User: The target is a four helix bundle protein from Gemmatimonas sp.: MRPWRAHIGGVDNYSIQDPERLLVYCRALDYAVDVRAALRVEGVRAYRDVQSQLARSSASIHASIAEGCRSGTRPQLARYLQIAVASASESQSHLSFAKRLGVIAPNVHDTLAAETIAIRRMLIALPRSVRAQHEASTRRPTK

The starting design is a 66-residue minibinder: MTREELEEILEELRRAIRKVVKLYREVRREKKASGGGDPELQEELDTLEDIYGILSEPIKEVADEL

A model of the two together, with the target as the first chain:
Amino acid sequence: MRPWRAHIGGVDNYSIQDPERLLVYCRALDYAVDVRAALRVEGVRAYRDVQSQLARSSASIHASIAEGCRSGTRPQLARYLQIAVASASESQSHLSFAKRLGVIAPNVHDTLAAETIAIRRMLIALPRSVRAQHEASTRRPTK
Amino acid sequence: MTREELEEILEELRRAIRKVVKLYREVRREKKASGGGDPELQEELDTLEDIYGILSEPIKEVADEL
């Protein structure tokens, strides 16, 4: 039996009352799985540092979302979502380098890159909504 | 949440689970073929089991809501 529930606190931090956060989290996990599947393609025994960096950045996306969701405060959630955005951008850079080196095929790169772009757009939209809601609830507009 | 939003989330989760299971079976097969002692393959299996566990909890929650 794996202790994963103790580390993440189950799914109550990703409540179905927050569908956008759950969706982007699911997409980031799906991306991390797709990266691992792509890296198992034969002929990829060279450039292990590039492969490791791609796998690590893909894992960092969903891990950062999970940390933000566990934080319990809107400012910390926004901070962790910014970290997730940076990880998605880093993963895009690693995908491009992996394609140039022949570690992944061009069509595999295009599919994975499209996934990172969609995830990144969703992540950028969430911090703006969270910040706007927080400001409205905690202080009055000066105008 | 609307029923349509719940069904979309459930579909995404189930698709991700199918990918994890498929990849897990492939890695397990490779580990067995290599003699069962490769620590990199074992680490990959452990990672896929963790991802499976993370995905399976919201699948149950979303499906129960429908």
């Amino acid at each position: 039996m794996r202790p994963w529930r103790a580390h993440i606190g189950g799914v109550d931090n990703y409540s179905i009352q927050d569908p956008e956060r759950l969706l982007v989290y699911c997409r980031a996990l799906d991306y991390a799985v797709d990266v691992r599947a792509a890296l198992r393609v034969e002929g990829v025994r060279a450039y292990r540092d590039v492969q490791s960096q791609l796998a690590r950045s893909s894992a960092s996306i969903h891990a950062s979302i999970a940390e933000g969701c566990r934080s319990g405060t809107r400012p910390q959630l926004a901070r962790y979502l910014q970290i997730a955005v940076a990880s998605a951008s880093e993963s895009q850079s690693h995908l491009s380098f992996a394609k140039r080196l022949g570690v992944i095929a061009p069509n595999v790169h295009d599919t994975l890159a499209a996934e990172t772009i969609a995830i990144r757009r969703m992540l950028i939209a969430l911090p703006r909504s969270v910040r706007a809601q927080h400001e409205a609830s905690t202080r009055r507009p000066t105008k | 949440m609307t029923r349509e939003e719940l069904e979309e989330i459930l579909e995404e989760l189930r698709r991700a689970i199918r990918k994890v299971v498929k990849l897990y079976r492939e890695v397990r097969r490779e580990k067995k073929a290599s003699g069962g002692g490769d620590p990199e393959l074992q680490e990959e299996l452990d990672t896929l089991e963790d991802i499976y566990g993370i995905l399976s909890e919201p699948i149950k929650e979303v499906a129960d809501e429908l």

Where do they meet?

Advisor: Two binder helices cover a largely hydrophobic strip of the target, including Ile16, Leu22, Cys26, Leu29 and Val33, bordered by the charged Asp30, Asp34, Arg36 and Arg40. All structures and binding effects here are computed and would need confirming by experiment.

User: Call the best binder so far the template. The first step is M1Y with G53I. Binder Met1 rests against target Ile16 and Pro19, while Gly53, in helix 2, has no stable contact. Should the pair go into affinity maturation?

Advisor: No; it is predicted to undermine binding. The variant cannot be placed reliably on the target, and either mutation could be responsible.

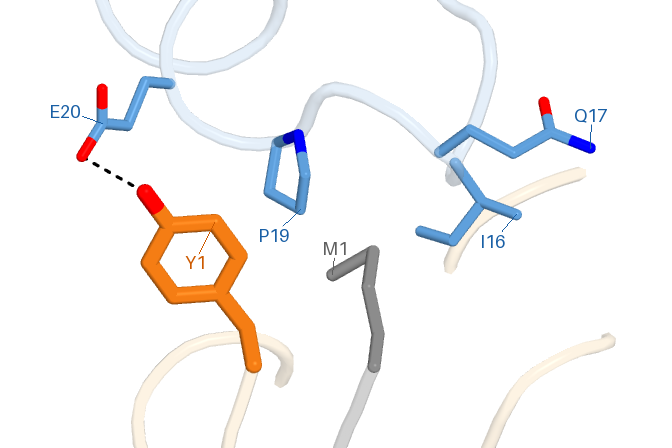
M1Y near target Ile16 and Pro19, with the old side chain gray, the new one orange and target residues blue. In every panel, a dashed line is a polar contact in that particular model; the text follows the consensus of the predictions, so the two can differ.

User: Binder Lys19, in helix 1, forms salt bridges with target Asp30 and Asp34. Is K19I better, worse or the same as the template?

Advisor: Worse, by prediction, with no dependable binding arrangement. Isoleucine cannot pair with either carboxylate, which suggests this acidic patch needs a positive partner.

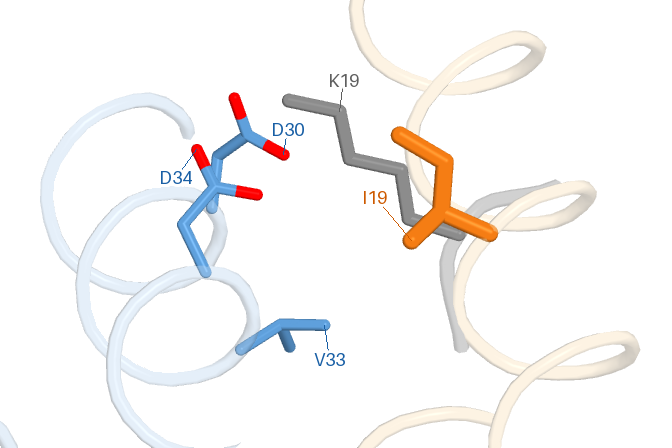
K19I overlaid on the template's pose, beside target Asp30, Val33 and Asp34.

User: In binder helix 1, Val20 touches target Val33, and Leu23 lies against target Arg36, Ala37 and Arg40. If the template acquires V20M and L23E, which way would binding move?

Advisor: Downward, most likely; the prediction settles on no clear placement. Methionine may crowd the interface, or glutamate may sacrifice useful nonpolar packing despite the nearby arginines.

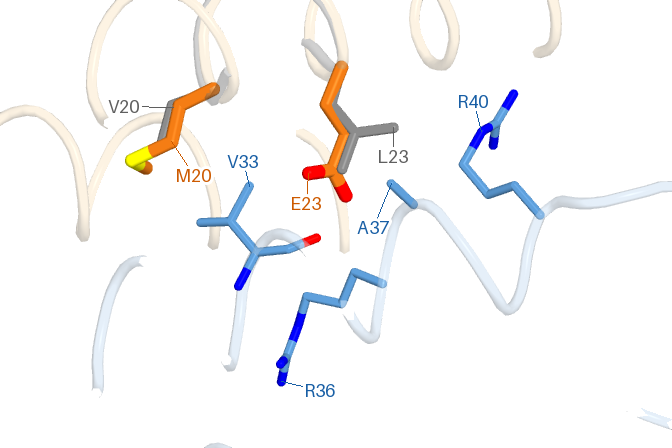
V20M and L23E overlaid on the template's pose, with target Val33, Arg36, Ala37 and Arg40.

User: Binder Ile51, in helix 2, also touches target Val33. Should I51Y be taken forward?

Advisor: Yes; it boosts predicted binding greatly and joins the template. Tyr51 reaches target Ala32 and His62, hydrogen bonding to the histidine. A ring tipped with a hydroxyl probably suits this spot by supplying both packing and a directional anchor. Nearby, binder Glu44 and Thr47 pick up target Arg36, although some packing elsewhere is lost.

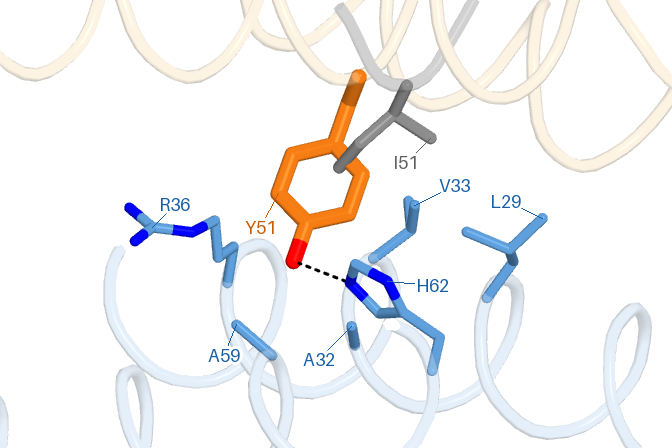
I51Y among target Leu29, Ala32, Val33 and His62.

User: The next step combines S34K, D38S and Y51I. Binder Ser34, in helix 1, and Asp38, in the loop, have no lasting contacts; Tyr51 holds target Ala32 and His62. Better, worse or the same?

Advisor: Far worse in the prediction, without a trustworthy pose. Undoing the tyrosine is the likeliest cause, given the previous step, though the other mutations may contribute.

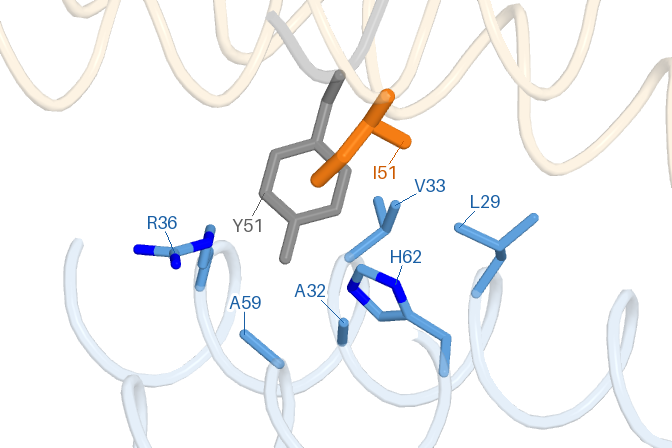
Y51I among target Leu29, Ala32, Val33 and His62.

User: Binder Glu44, in helix 2, makes a salt bridge to target Arg36. Where would E44P send binding?

Advisor: Sharply downward, as modelled, and no convincing complex emerges. Proline removes the charge and lacks the backbone NH that a helix uses, so it may both break the bridge and distort helix 2.

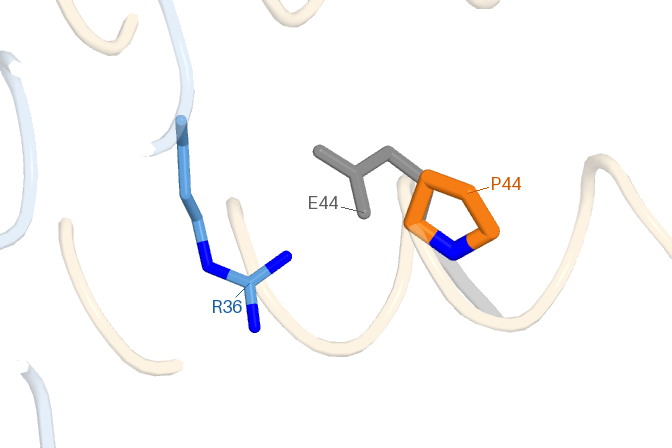
E44P overlaid on the template's pose, beside target Arg36.

User: Binder Val20 meets target Val33, while Glu49, in helix 2, has no regular partner. Do V20I and E49A belong in the maturation round?

Advisor: No; they are expected to weaken binding badly. Ile20 still meets target Val33, and Ala49 stays unengaged. Some contacts with target Arg36 and Arg40 disappear as others form elsewhere, but these changes do not clearly explain so large a drop.

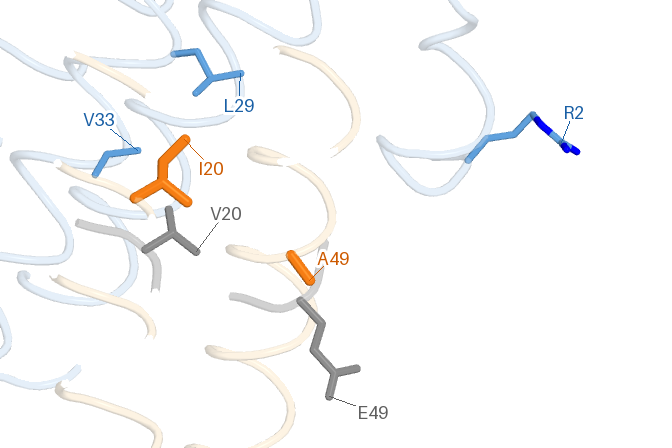
V20I and E49A with target Arg2, Leu29 and Val33.

User: Binder Glu30, in helix 1, pairs with target Arg40, and Glu61, in helix 2, grazes target Val11 and Ile16. How does E30K with E61Y compare with the template?

Advisor: It is predicted to be far worse, with no reliable placement. Lys30 would put a positive charge beside target Arg40, a plausible source of repulsion, though the tyrosine's effect cannot be separated out.

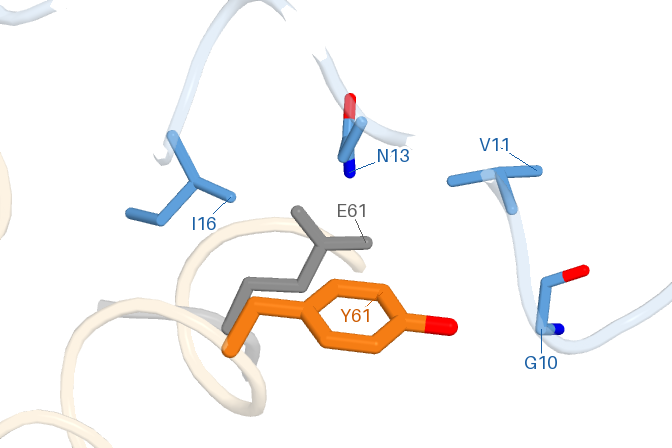
E61Y overlaid on the template's pose, near target Val11 and Ile16.

User: Binder Ala16, in helix 1, brushes target Asp30 and Val33. In helix 2, Glu40 pairs with target Arg48, and Asp46 has no settled contact. Suppose the template gains A16F, E40Q and D46N: which way does binding go?

Advisor: Steeply downward, the prediction says. Phe16 presses against target Leu29, Asp30 and Val33, Gln40 only skims target Arg48, and Asn46 remains free. The binder shifts, and its Val20 leaves target Val33. The bulky ring may act as a wedge, and the missing salt bridge may add to the cost.

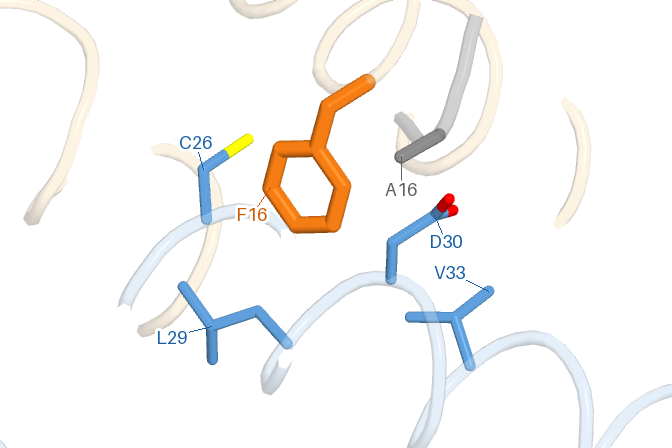
A16F beside target Cys26, Leu29, Asp30 and Val33.

User: Binder Val20, Leu23 and Ile54 touch target Val33, Ala37 and Leu29, respectively. Should V20W, L23M and I54F be adopted?

Advisor: No; computed binding is far poorer. The binder sits differently, with Phe54 against target Tyr14, Leu77, Ala78, Leu81 and Pro127. Met23 just reaches target Ile124, and Trp20 finds no consistent partner. The larger side chains probably fit the original interface poorly.

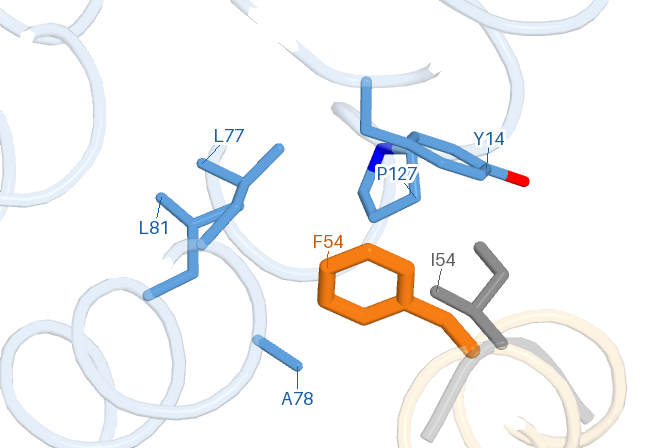
I54F with the old binder overlaid on the new pose, near target Tyr14, Leu77, Leu81 and Pro127.

User: Binder Tyr51 contacts target Ala32 and hydrogen bonds to target His62. Is Y51W better, worse or the same?

Advisor: Far worse, as predicted. Trp51 spreads over target Leu29, Ala32, Val33, Arg36 and His62, but the hydrogen bond is gone and the pose shifts. Since isoleucine also trails tyrosine, this position seems to reward the hydroxyl and a close fit over hydrophobic bulk.

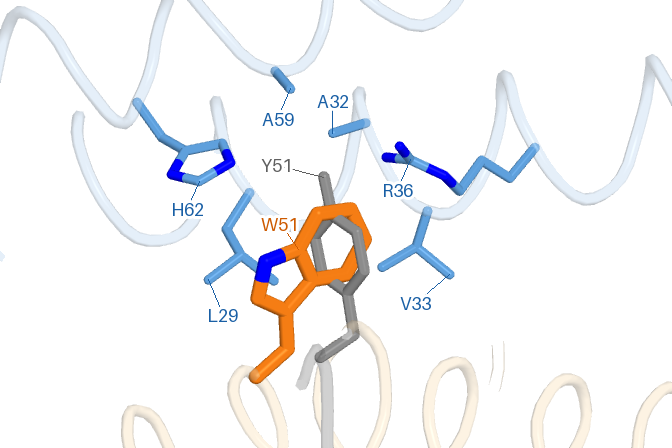
Y51W among target Leu29, Ala32, Val33, Arg36 and His62.

User: Binder Glu26, in helix 1, forms a salt bridge with target Arg40, and Thr47, in helix 2, leans on target Arg36. Which direction would binding take with E26A and T47I?

Advisor: Upward, by prediction, so both enter the template. Ala26 holds target Arg40 through a backbone hydrogen bond, Ile47 lies against target Arg36, and binder Tyr51 adds contact with target Val33. Isoleucine may better match the arginine's nonpolar stem, but neither mutation is tested alone.

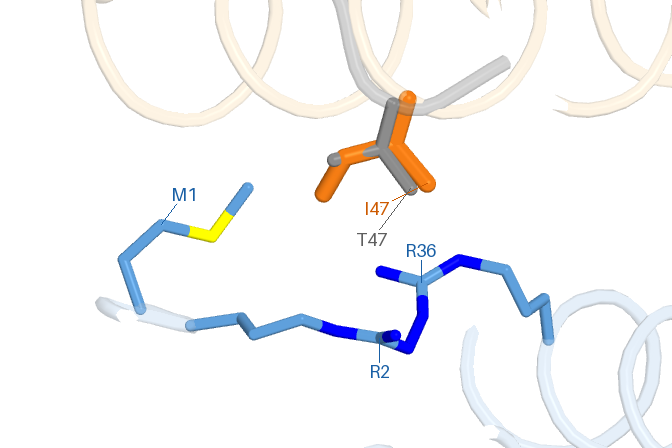
T47I near target Met1, Arg2 and Arg36.

User: Binder Lys19 bridges target Asp30 and Asp34 and touches target Val33; binder Glu40 pairs with target Arg48. Should K19L and E40Q go into maturation?

Advisor: No; they are predicted to undermine binding severely. The binder adopts another pose, with Leu19 on target Leu29 and Asp30, and Gln40 hydrogen bonding to target Arg56. Both mutations remove charge pairs that probably help orient the helices, consistent with K19I.

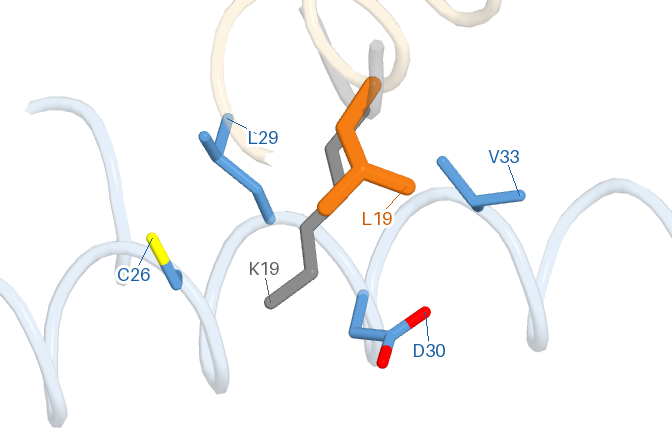
K19L with the old binder overlaid on the new pose, beside target Leu29 and Asp30.

User: Binder Ala16 sits against target Asp30. In helix 2, Pro58 has no persistent contact and Glu65 lightly touches target Ile16. How does a variant with A16T, P58L and E65M compare?

Advisor: Better in predicted binding, and it becomes the template. Thr16 hydrogen bonds to target Asp30 and touches target Val33. Leu58 meets target Tyr25, Met65 covers target Ile16, and binder Met1 gains target Leu22. The compact polar contact, added hydrophobic packing and removal of a helical proline could each help.

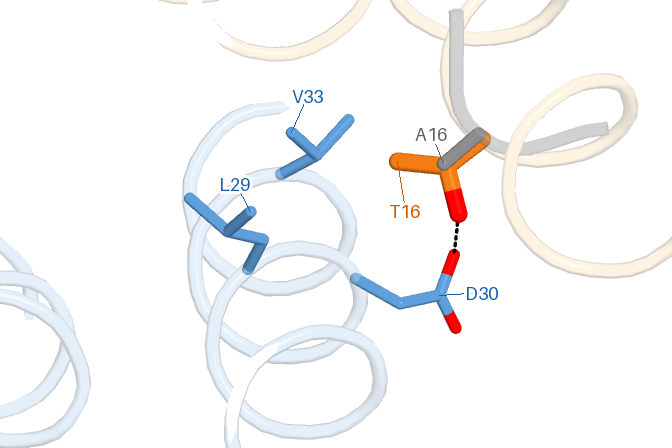
A16T beside target Leu29, Asp30 and Val33.

User: Binder Glu5, in helix 1, grazes target Pro19, and Leu55, in helix 2, rests on target Leu29. With E5R and L55I, where would binding move?

Advisor: Probably nowhere; the prediction stays about flat, and the template stands. Arg5 gains a salt bridge to target Glu20, but Ile55 scarcely reaches target Leu29 and binder Met1 loses target Leu22. The effects may cancel, or each may be small.

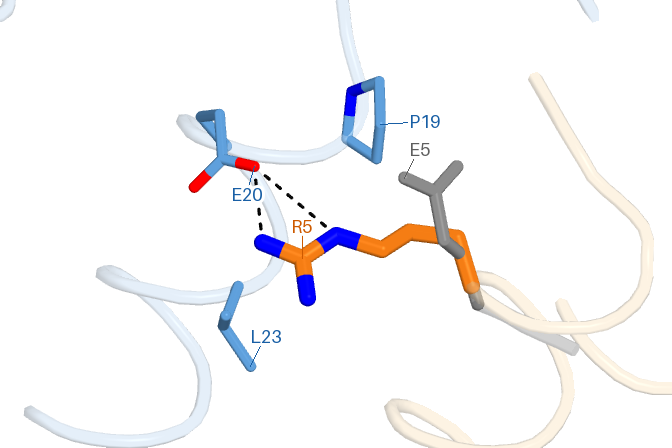
E5R near target Pro19, Glu20 and Leu23.

User: Binder Met65 lies against target Ile16. Should M65F go forward?

Advisor: It is optional; predicted binding seems unaffected, so the template keeps methionine. Phe65 touches the same residue, suggesting that this edge accepts either hydrophobic shape.

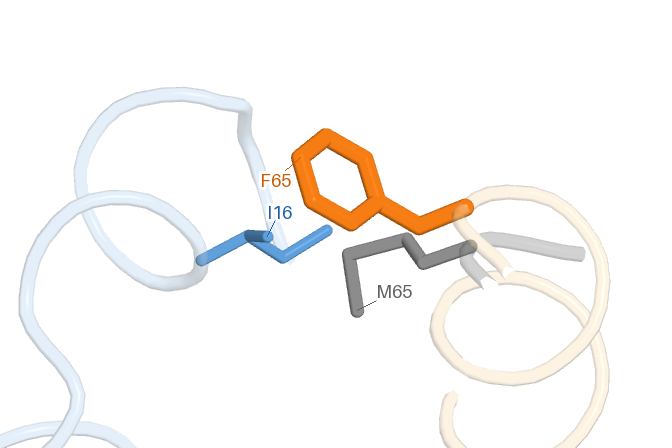
M65F beside target Ile16.

User: Which design is best overall?

Advisor: The one carrying A16T, E26A, T47I, I51Y, P58L and E65M, which has a confidently modelled interface and is predicted to bind far better than the start: MTREELEEILEELRRTIRKVVKLYRAVRREKKASGGGDPELQEELDILEDYYGILSELIKEVADML

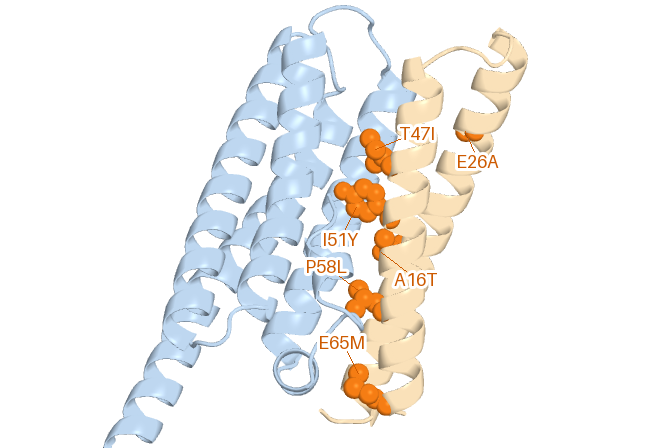
The final complex, with the target pale blue, the binder pale orange and side chains that differ from the start as orange spheres.

User: What does this target want from a binder?

Advisor: The predictions most clearly favor tyrosine at binder position 51, hydrogen bonded to target His62. They also favor complementary charges: binder Lys19 facing target Asp30 and Asp34, binder Glu44 facing target Arg36, and probably binder Glu30 facing target Arg40. Moderately sized aliphatic side chains at binder positions 9, 13, 20, 23, 54 and 55 cover the hydrophobic strip.

With support only from combined mutations, they favor binder Thr16, Ala26, Ile47 and Leu58, plus methionine or phenylalanine at 65. They disfavor proline at 44, a hydrophobic replacement for Lys19, and isoleucine or tryptophan at 51. Large aromatics at 16, 20 and 54 also look risky: the variants carrying them make new contacts, yet move the binder and lower its predicted binding.